# Side-chain changes in a nanobody against a bacterial plasmid stabilization protein

Target, a bacterial plasmid stabilization protein: MAWQLAVDPSAQKQLRRFPQKDIERIRLGLQSLANNPFIGDMQKMKGEESIWRRRVGSYRIKYELYISERTVYVYEIKRRGSNTY

Starting nanobody (both chains numbered sequentially): QVQLQESGGGLVQAGGSLRLSCAASGQTSSIEAMGWFRQAPGKEREFVALIFRSDGGTYYADSVQGRFTISRDNAETTVYLQMNSLKPEDTAVYYCAAFPKPPPGGRRQYLYWGQGTQVTVSS

Predicted structure:
């Protein structure tokens, strides 16, 4: 069962600035998360909260899960080791 | 508010089977999904399987697909992991996890964890 995928506007803006080849690879990675969002790595942040991450090549996708809505909310897409706006 | 207790771990030879159980207690009505993660020594905790409360839908890690089956009892407070065709690489501490409904205010997803049960698969 596929999940709904939502991408934060700031992450959409970041995505549009990457090279076209990388955009396509990232989009395939996002589709994989919509098929099974648990393939990412979970990191504990504070208290009981958890952050999910998925690496796609040199990029890192950070997302949250809304279980009852079966929604993957992607709030950050960044190139590893880069300082970008 | 939710306590999870795993059982069923042990030592088994490669090719064998084990069945893990996880009983939830406390405020279980808030649980929207339950599942299993595992952690081998020196490795990060990884997803194994999950079952949704709402429709019984299931998800599996690729490494266990076709070999492991997650299920639940009629009361939906106990989940089981049937592990078949076990391999030495399945050796790990297996943790039960519960995904509760987030509190009001849009909090990020959090999990309740059990204490873990050891599964050791000898060659």

All structures and outcomes described here were predicted by modelling, and none was checked by experiment.

## Leu50Tyr and Tyr112Phe

Leu50, in the binder's CDR2, lay against target Phe38, while Tyr112, in CDR3, made no lasting contact. Replacing them with tyrosine and phenylalanine, respectively, was predicted to destabilize the complex, and the starting sequence remained the working design. The mutant could not be placed reliably on the target. Tyrosine may have crowded Phe38, but neither change was tested alone.

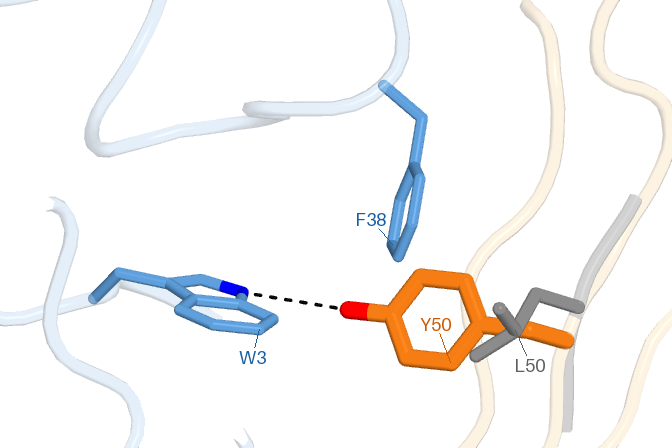
Leu50Tyr near target Trp3 and Phe38, with the old side chain gray, the new one orange and target residues blue. The close-ups each come from a single predicted structure, whose polar contacts are dashed; only those that persist from model to model count as bonds in the text.

## Phe99Leu

Phe99, in CDR3, rested on target Phe38 and Ile67. With leucine there, predicted affinity was essentially unchanged, and phenylalanine was retained. Leucine reached both partners, suggesting that this hydrophobic patch needed nonpolar bulk more than an aromatic ring.

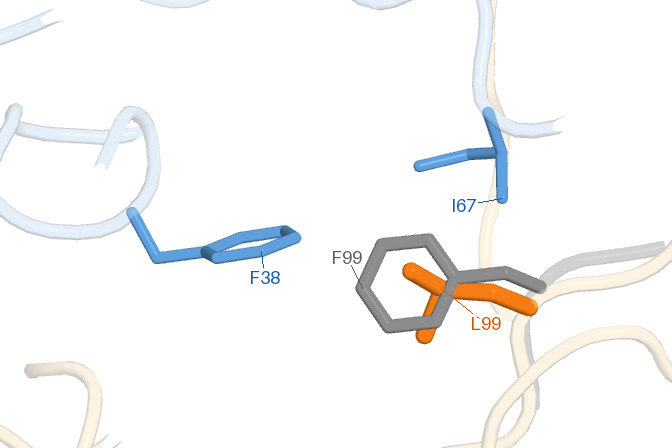
Phe99Leu with target Phe38 and Ile67.

## Gln109Thr and Leu111Val

Two CDR3 residues became shorter and β-branched. Gln109 had touched target Ile67 and formed a backbone-to-backbone hydrogen bond with target Ser50; Leu111 had contacted target Met42. The mutant ranked higher and became the working design.

Thr109 stayed against Ile67 and hydrogen-bonded to the backbone of target Leu65, while Val111 kept the Met42 contact. Binder Arg107 gained a salt bridge to target Glu69, and binder Phe52 reached target Phe38. β-Branched residues favor an extended backbone, which may have suited the neighboring target strands, although the two contributions were not separated here.

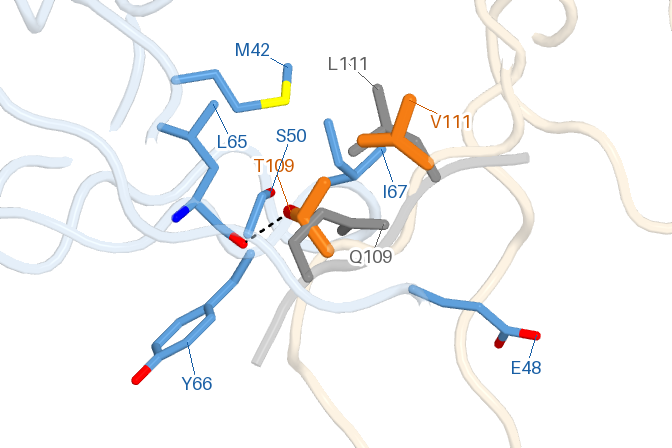
Gln109Thr and Leu111Val among target Met42, Glu48, Ser50, Leu65, Tyr66 and Ile67.

## Pro102Leu

Pro102, in CDR3, only grazed target Ser68. The leucine mutant ranked about level with the working design and was not adopted. Leucine found no steady partner, and gains elsewhere, including binder Phe99 against target Trp52, may have offset losses such as the Arg107 salt bridge.

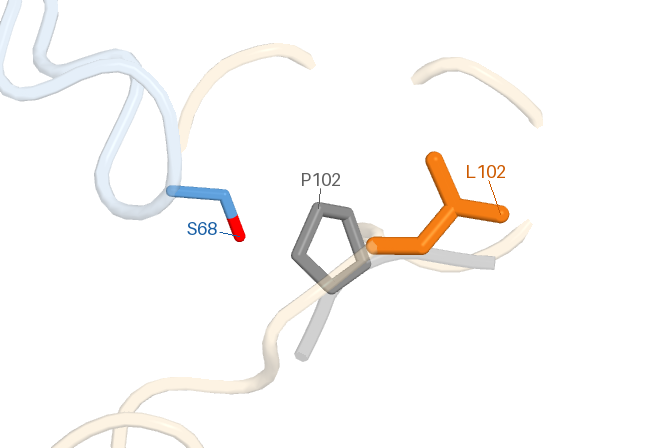
Pro102Leu beside target Ser68.

## Phe52Asp

The ring of Phe52, in CDR2, contacted target Trp3, Phe38, Ile67 and Arg70. Predicted affinity decreased when aspartate replaced it, so the change was discarded. Asp52 formed a salt bridge with Arg70 and still touched Ile67, but the binder shifted and its Thr109 lost the bond to target Leu65. The new ion pair probably did not repay the cost of placing a charge in largely nonpolar surroundings.

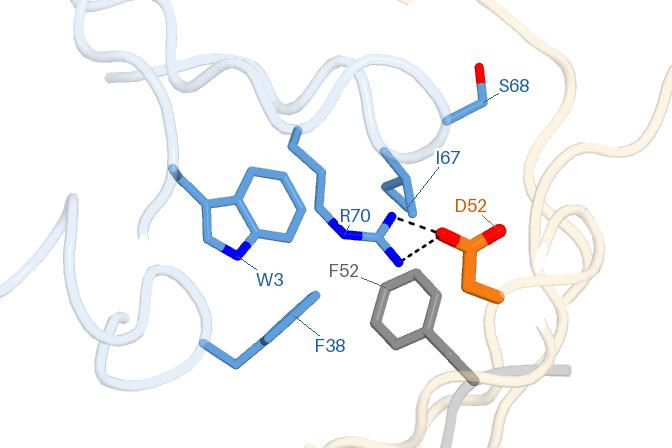
Phe52Asp among target Trp3, Phe38, Ile67, Ser68 and Arg70.

## Asp55Tyr and Val111Tyr

Asp55, in CDR2, formed a salt bridge with target Arg70, and Val111, in CDR3, lay against target Met42. Tyrosine at both positions was predicted to destabilize the complex severely, and the mutant was dropped. No dependable binding mode emerged. Loss of the ion pair, crowding near Met42, or both could have been responsible.

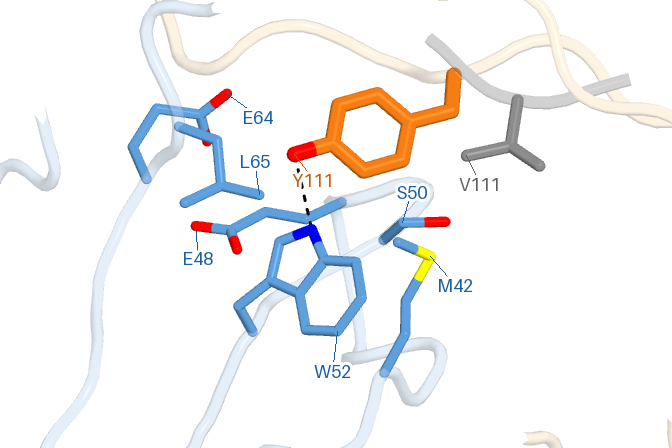
Val111Tyr near target Met42, Glu48, Ser50, Trp52, Glu64 and Leu65.

## Asp55Thr and Arg108Ser

Small hydroxyl-bearing residues replaced two charged ones: binder Asp55, paired with target Arg70, and Arg108 in CDR3, paired with target Glu49. This mutant ranked far lower and was rejected. Its position on the target was uncertain, plausibly because neither replacement could form a salt bridge.

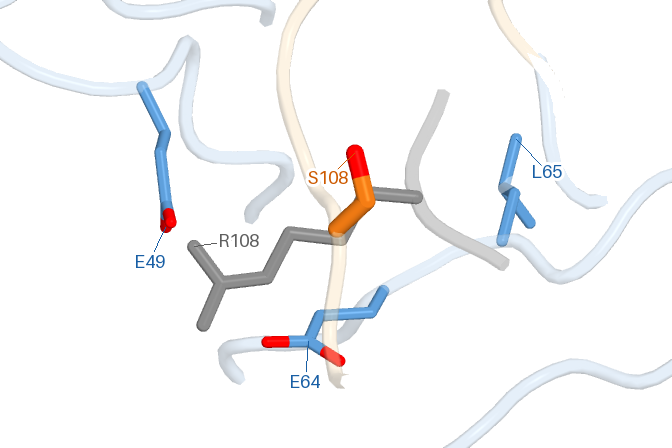
Arg108Ser near target Glu49, Glu64 and Leu65.

## Arg107Val and Tyr110Arg

In CDR3, Arg107 leaned on target Tyr66 and paired with target Glu69, while Tyr110 lay against target Glu48. With valine and arginine in their respective places, predicted affinity decreased, leaving the working design as it was. Val107 only brushed target Glu64. Arg110 formed a salt bridge with Glu48, but this apparently did not compensate for the losses, which included binder Phe52 against target Phe38.

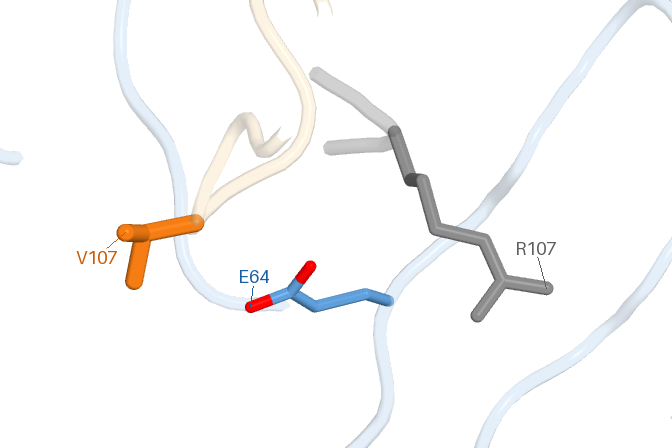
Arg107Val near target Glu64, with the old binder superimposed on the new pose.

## Ser54Pro and Tyr110Arg

Ser54, in CDR2, made marginal contact with target Arg70. Its change to proline, combined with arginine in place of binder Tyr110 against target Glu48, was predicted to destabilize the complex and was not kept. Pro54 had no steady partner, and Arg110 scarcely reached Glu48. The two Arg110 mutants suggested that an opposite charge was not enough here, although each carried a second change.

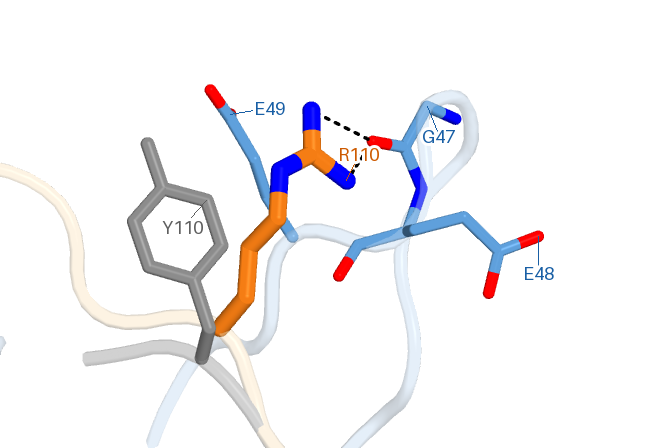
Tyr110Arg beside target Gly47, Glu48 and Glu49.

## Asp55Ser and Arg107Met

Serine replaced binder Asp55, the partner of target Arg70, and methionine replaced binder Arg107, which contacted target Tyr66 and Glu69. Predicted affinity decreased sharply, and both changes were abandoned. The model gave no trustworthy arrangement of the chains. Every mutant lacking Asp55 had behaved this way, implicating its salt bridge as an anchor, though it was never removed alone.

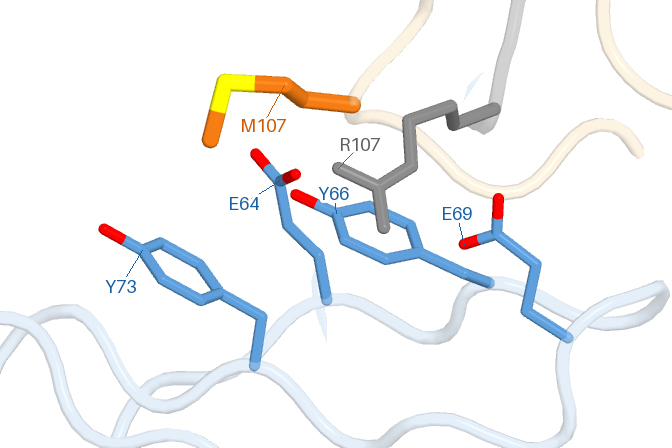
Arg107Met near target Glu64, Tyr66, Glu69 and Tyr73, with the mutant superimposed on the earlier design's pose.

## Glu32Leu and Tyr110Met

Glu32, in CDR1, touched target Ile67 and Ser68 and hydrogen-bonded to the latter; Tyr110, in CDR3, rested on target Glu48. Changing them to leucine and methionine, respectively, was predicted to stabilize the complex, and both entered the working design.

Leu32 kept both neighbors without the hydrogen bond, and Met110 extended across target Glu48 and Glu49. Binder Thr109 left Ile67 to pack against and hydrogen-bond with target Trp52. Leucine may have suited the nonpolar Ile67 better than a carboxylate, and flexible methionine may have fitted along the glutamates' methylene groups, but the benefit could not be assigned to either change.

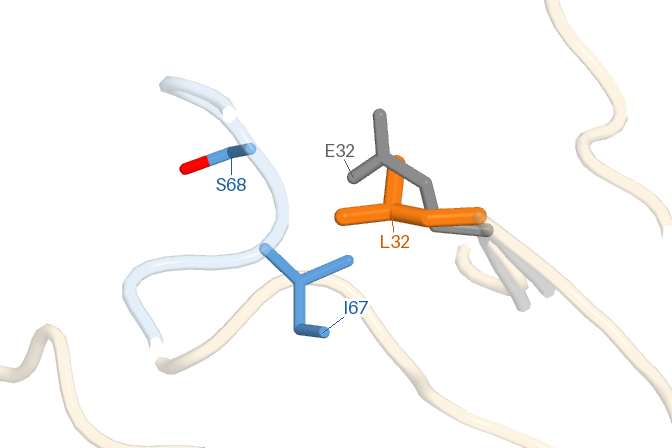
Glu32Leu with target Ile67 and Ser68.

## Tyr59Trp

Tyr59, in CDR2, hydrogen-bonded to target Trp3 and the Met1 backbone, and packed against target Trp3, Asn36 and Phe38. The tryptophan mutant ranked much lower, so tyrosine stayed. Trp59 touched only Met1 and Trp3 and made neither hydrogen bond, while binder Thr109 lost its backbone pairing with target Leu65. The larger indole probably could not reproduce the phenol's geometry.

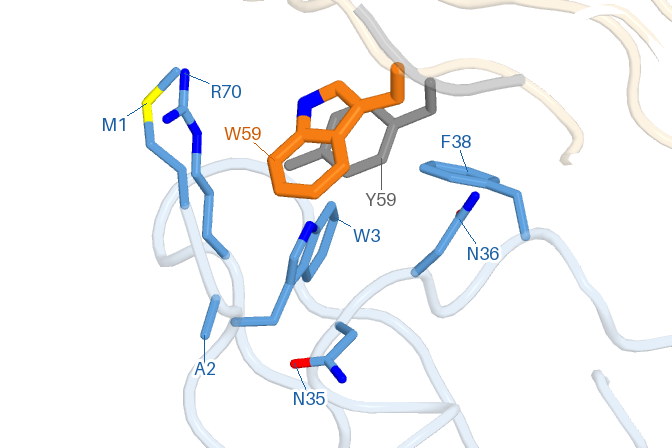
Tyr59Trp among target Met1, Ala2, Trp3, Asn35, Asn36, Phe38 and Arg70.

## Thr109Gln

This change restored the original glutamine in CDR3. Thr109 had hydrogen-bonded to the backbones of target Ser50 and Leu65, and both bonded to and packed against target Trp52. Predicted affinity decreased, and threonine was retained. Gln109 kept a bond to Ser50 and touched target Ile67, but lost Trp52 and Leu65. This single change supported a role for threonine itself, whose short side chain likely held its hydroxyl close to the target strands.

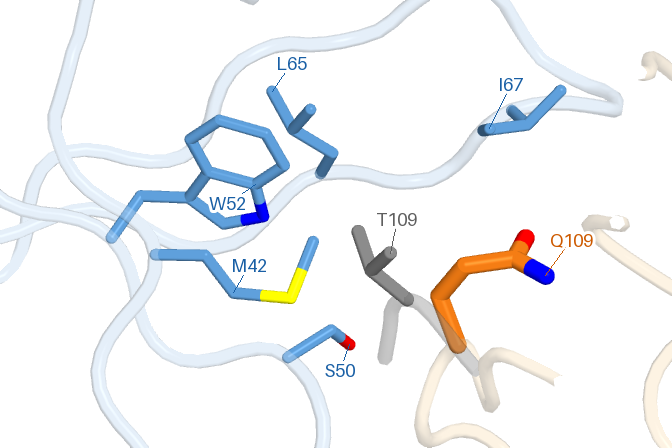
Thr109Gln among target Met42, Ser50, Trp52, Leu65 and Ile67.

## Tyr59Phe

Phenylalanine removed only the hydroxyl of binder Tyr59, the residue that bonded to target Met1 and Trp3 and also touched Asn36 and Phe38. The change was predicted to destabilize the complex markedly and was set aside. Phe59 retained only its packing on Trp3, and binder Thr109 lost its hydrogen bond to target Trp52. Together with the tryptophan mutant, this suggested that the hydroxyl held the ring, and perhaps the wider interface, in position.

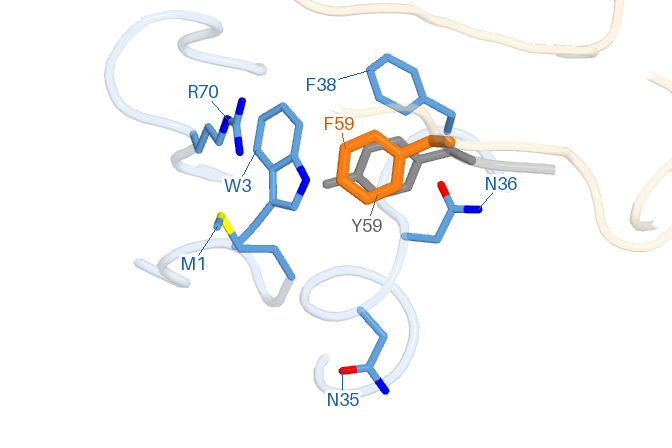
Tyr59Phe among target Met1, Trp3, Asn35, Asn36, Phe38 and Arg70.

## Phe52Leu

Binder Phe52, in contact with target Trp3, Phe38, Ile67 and Arg70, was changed to the smaller, nonpolar leucine. Predicted affinity increased, and the mutant became the working design.

Leu52 touched only Arg70, and binder Tyr59 lost its bond to target Met1, so local contacts did not explain the gain. In CDR3, however, Phe99 reached target Trp52, Arg108 met target Ile51, and the Thr109 backbone bonded to target Glu64. Less bulk may have let that loop settle, without the charge that aspartate had introduced.

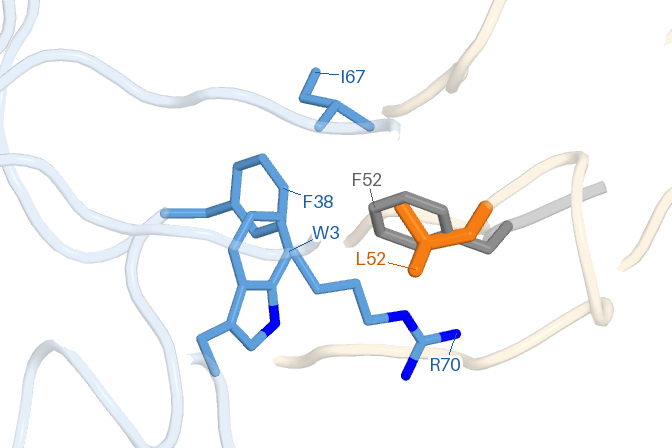
Phe52Leu with target Trp3, Phe38, Ile67 and Arg70.

## Arg107Gln

By this stage, Arg107 in CDR3 only skimmed target Glu64 and Tyr66. Glutamine was predicted neither to stabilize nor to destabilize the complex appreciably, and arginine was kept. Gln107 made the same faint contacts, suggesting that the charge now contributed little.

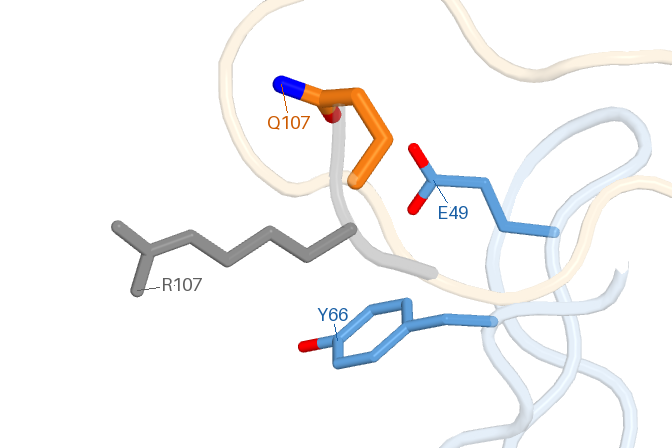
Arg107Gln near target Glu49 and Tyr66.

## Leu32Arg and Arg108Lys

Leu32, in CDR1, lay against target Ile67, while Arg108, in CDR3, packed on target Glu49 and Ile51 and paired with Glu64. The mutant carrying arginine and lysine at these respective positions ranked lower and was not pursued. Arg32 still touched Ile67. Lys108 formed a salt bridge with Glu49 but lost Ile51 and Glu64, and binder Thr109 also lost its Glu64 bond. Either lysine's shorter reach or a charge beside Ile67 could have been the cause.

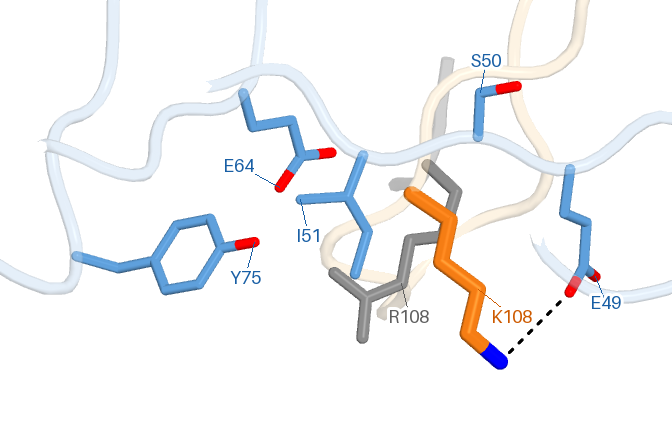
Arg108Lys among target Glu49, Ser50, Ile51, Glu64 and Tyr75.

## Arg107Thr

Threonine replaced binder Arg107 at its glancing contact with target Glu64 and Tyr66. Predicted affinity held roughly steady, and the working design was unchanged. Like glutamine, threonine barely reached either residue, consistent with a peripheral position in this pose.

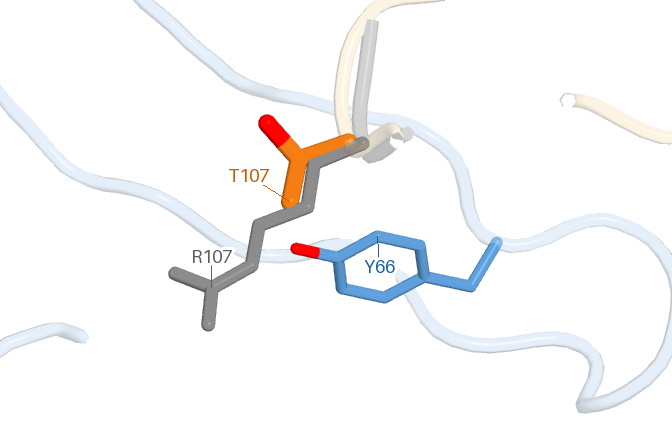
Arg107Thr beside target Tyr66.

## The final design and the target's preferences

The best design carried Glu32Leu, Phe52Leu, Gln109Thr, Tyr110Met and Leu111Val. It ranked far higher than the starting nanobody, and its interface was predicted with confidence.

Final sequence: QVQLQESGGGLVQAGGSLRLSCAASGQTSSILAMGWFRQAPGKEREFVALILRSDGGTYYADSVQGRFTISRDNAETTVYLQMNSLKPEDTAVYYCAAFPKPPPGGRRTMVYWGQGTQVTVSS

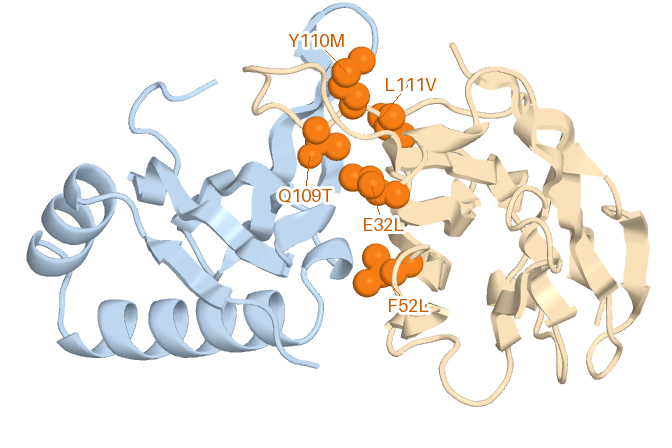
The final complex, with the target pale blue, the binder pale orange and side chains that differ from the start as orange spheres.

In CDR2, the predictions favored Tyr59, with its hydroxyl available to target Trp3, and, on evidence from paired changes, Asp55 opposite target Arg70. Binder position 52 did best with a moderately sized nonpolar residue. Hydrophobic side chains at binder positions 32 and 99 covered target Ile67, while the framework's Phe47 and Trp113 covered target Phe38 and Met42, respectively.

In CDR3, they favored Thr109 against target Trp52, with its backbone bonded to target Ser50 and Glu64. Arg108 paired with target Glu64, Met110 lay along target Glu48 and Glu49, and Val111 bonded to the Glu48 backbone, although these three were only varied in pairs. Binder positions 102 and, in the final pose, 107 tolerated the single changes tried.

The predictions argued against replacing the binder's Tyr59, placing aspartate at 52 or glutamine at 109 and, less certainly, removing Asp55 or introducing tyrosine at 50 or 111 or arginine at 32 or 110. A new salt bridge was no guarantee of higher predicted affinity when other contacts were lost.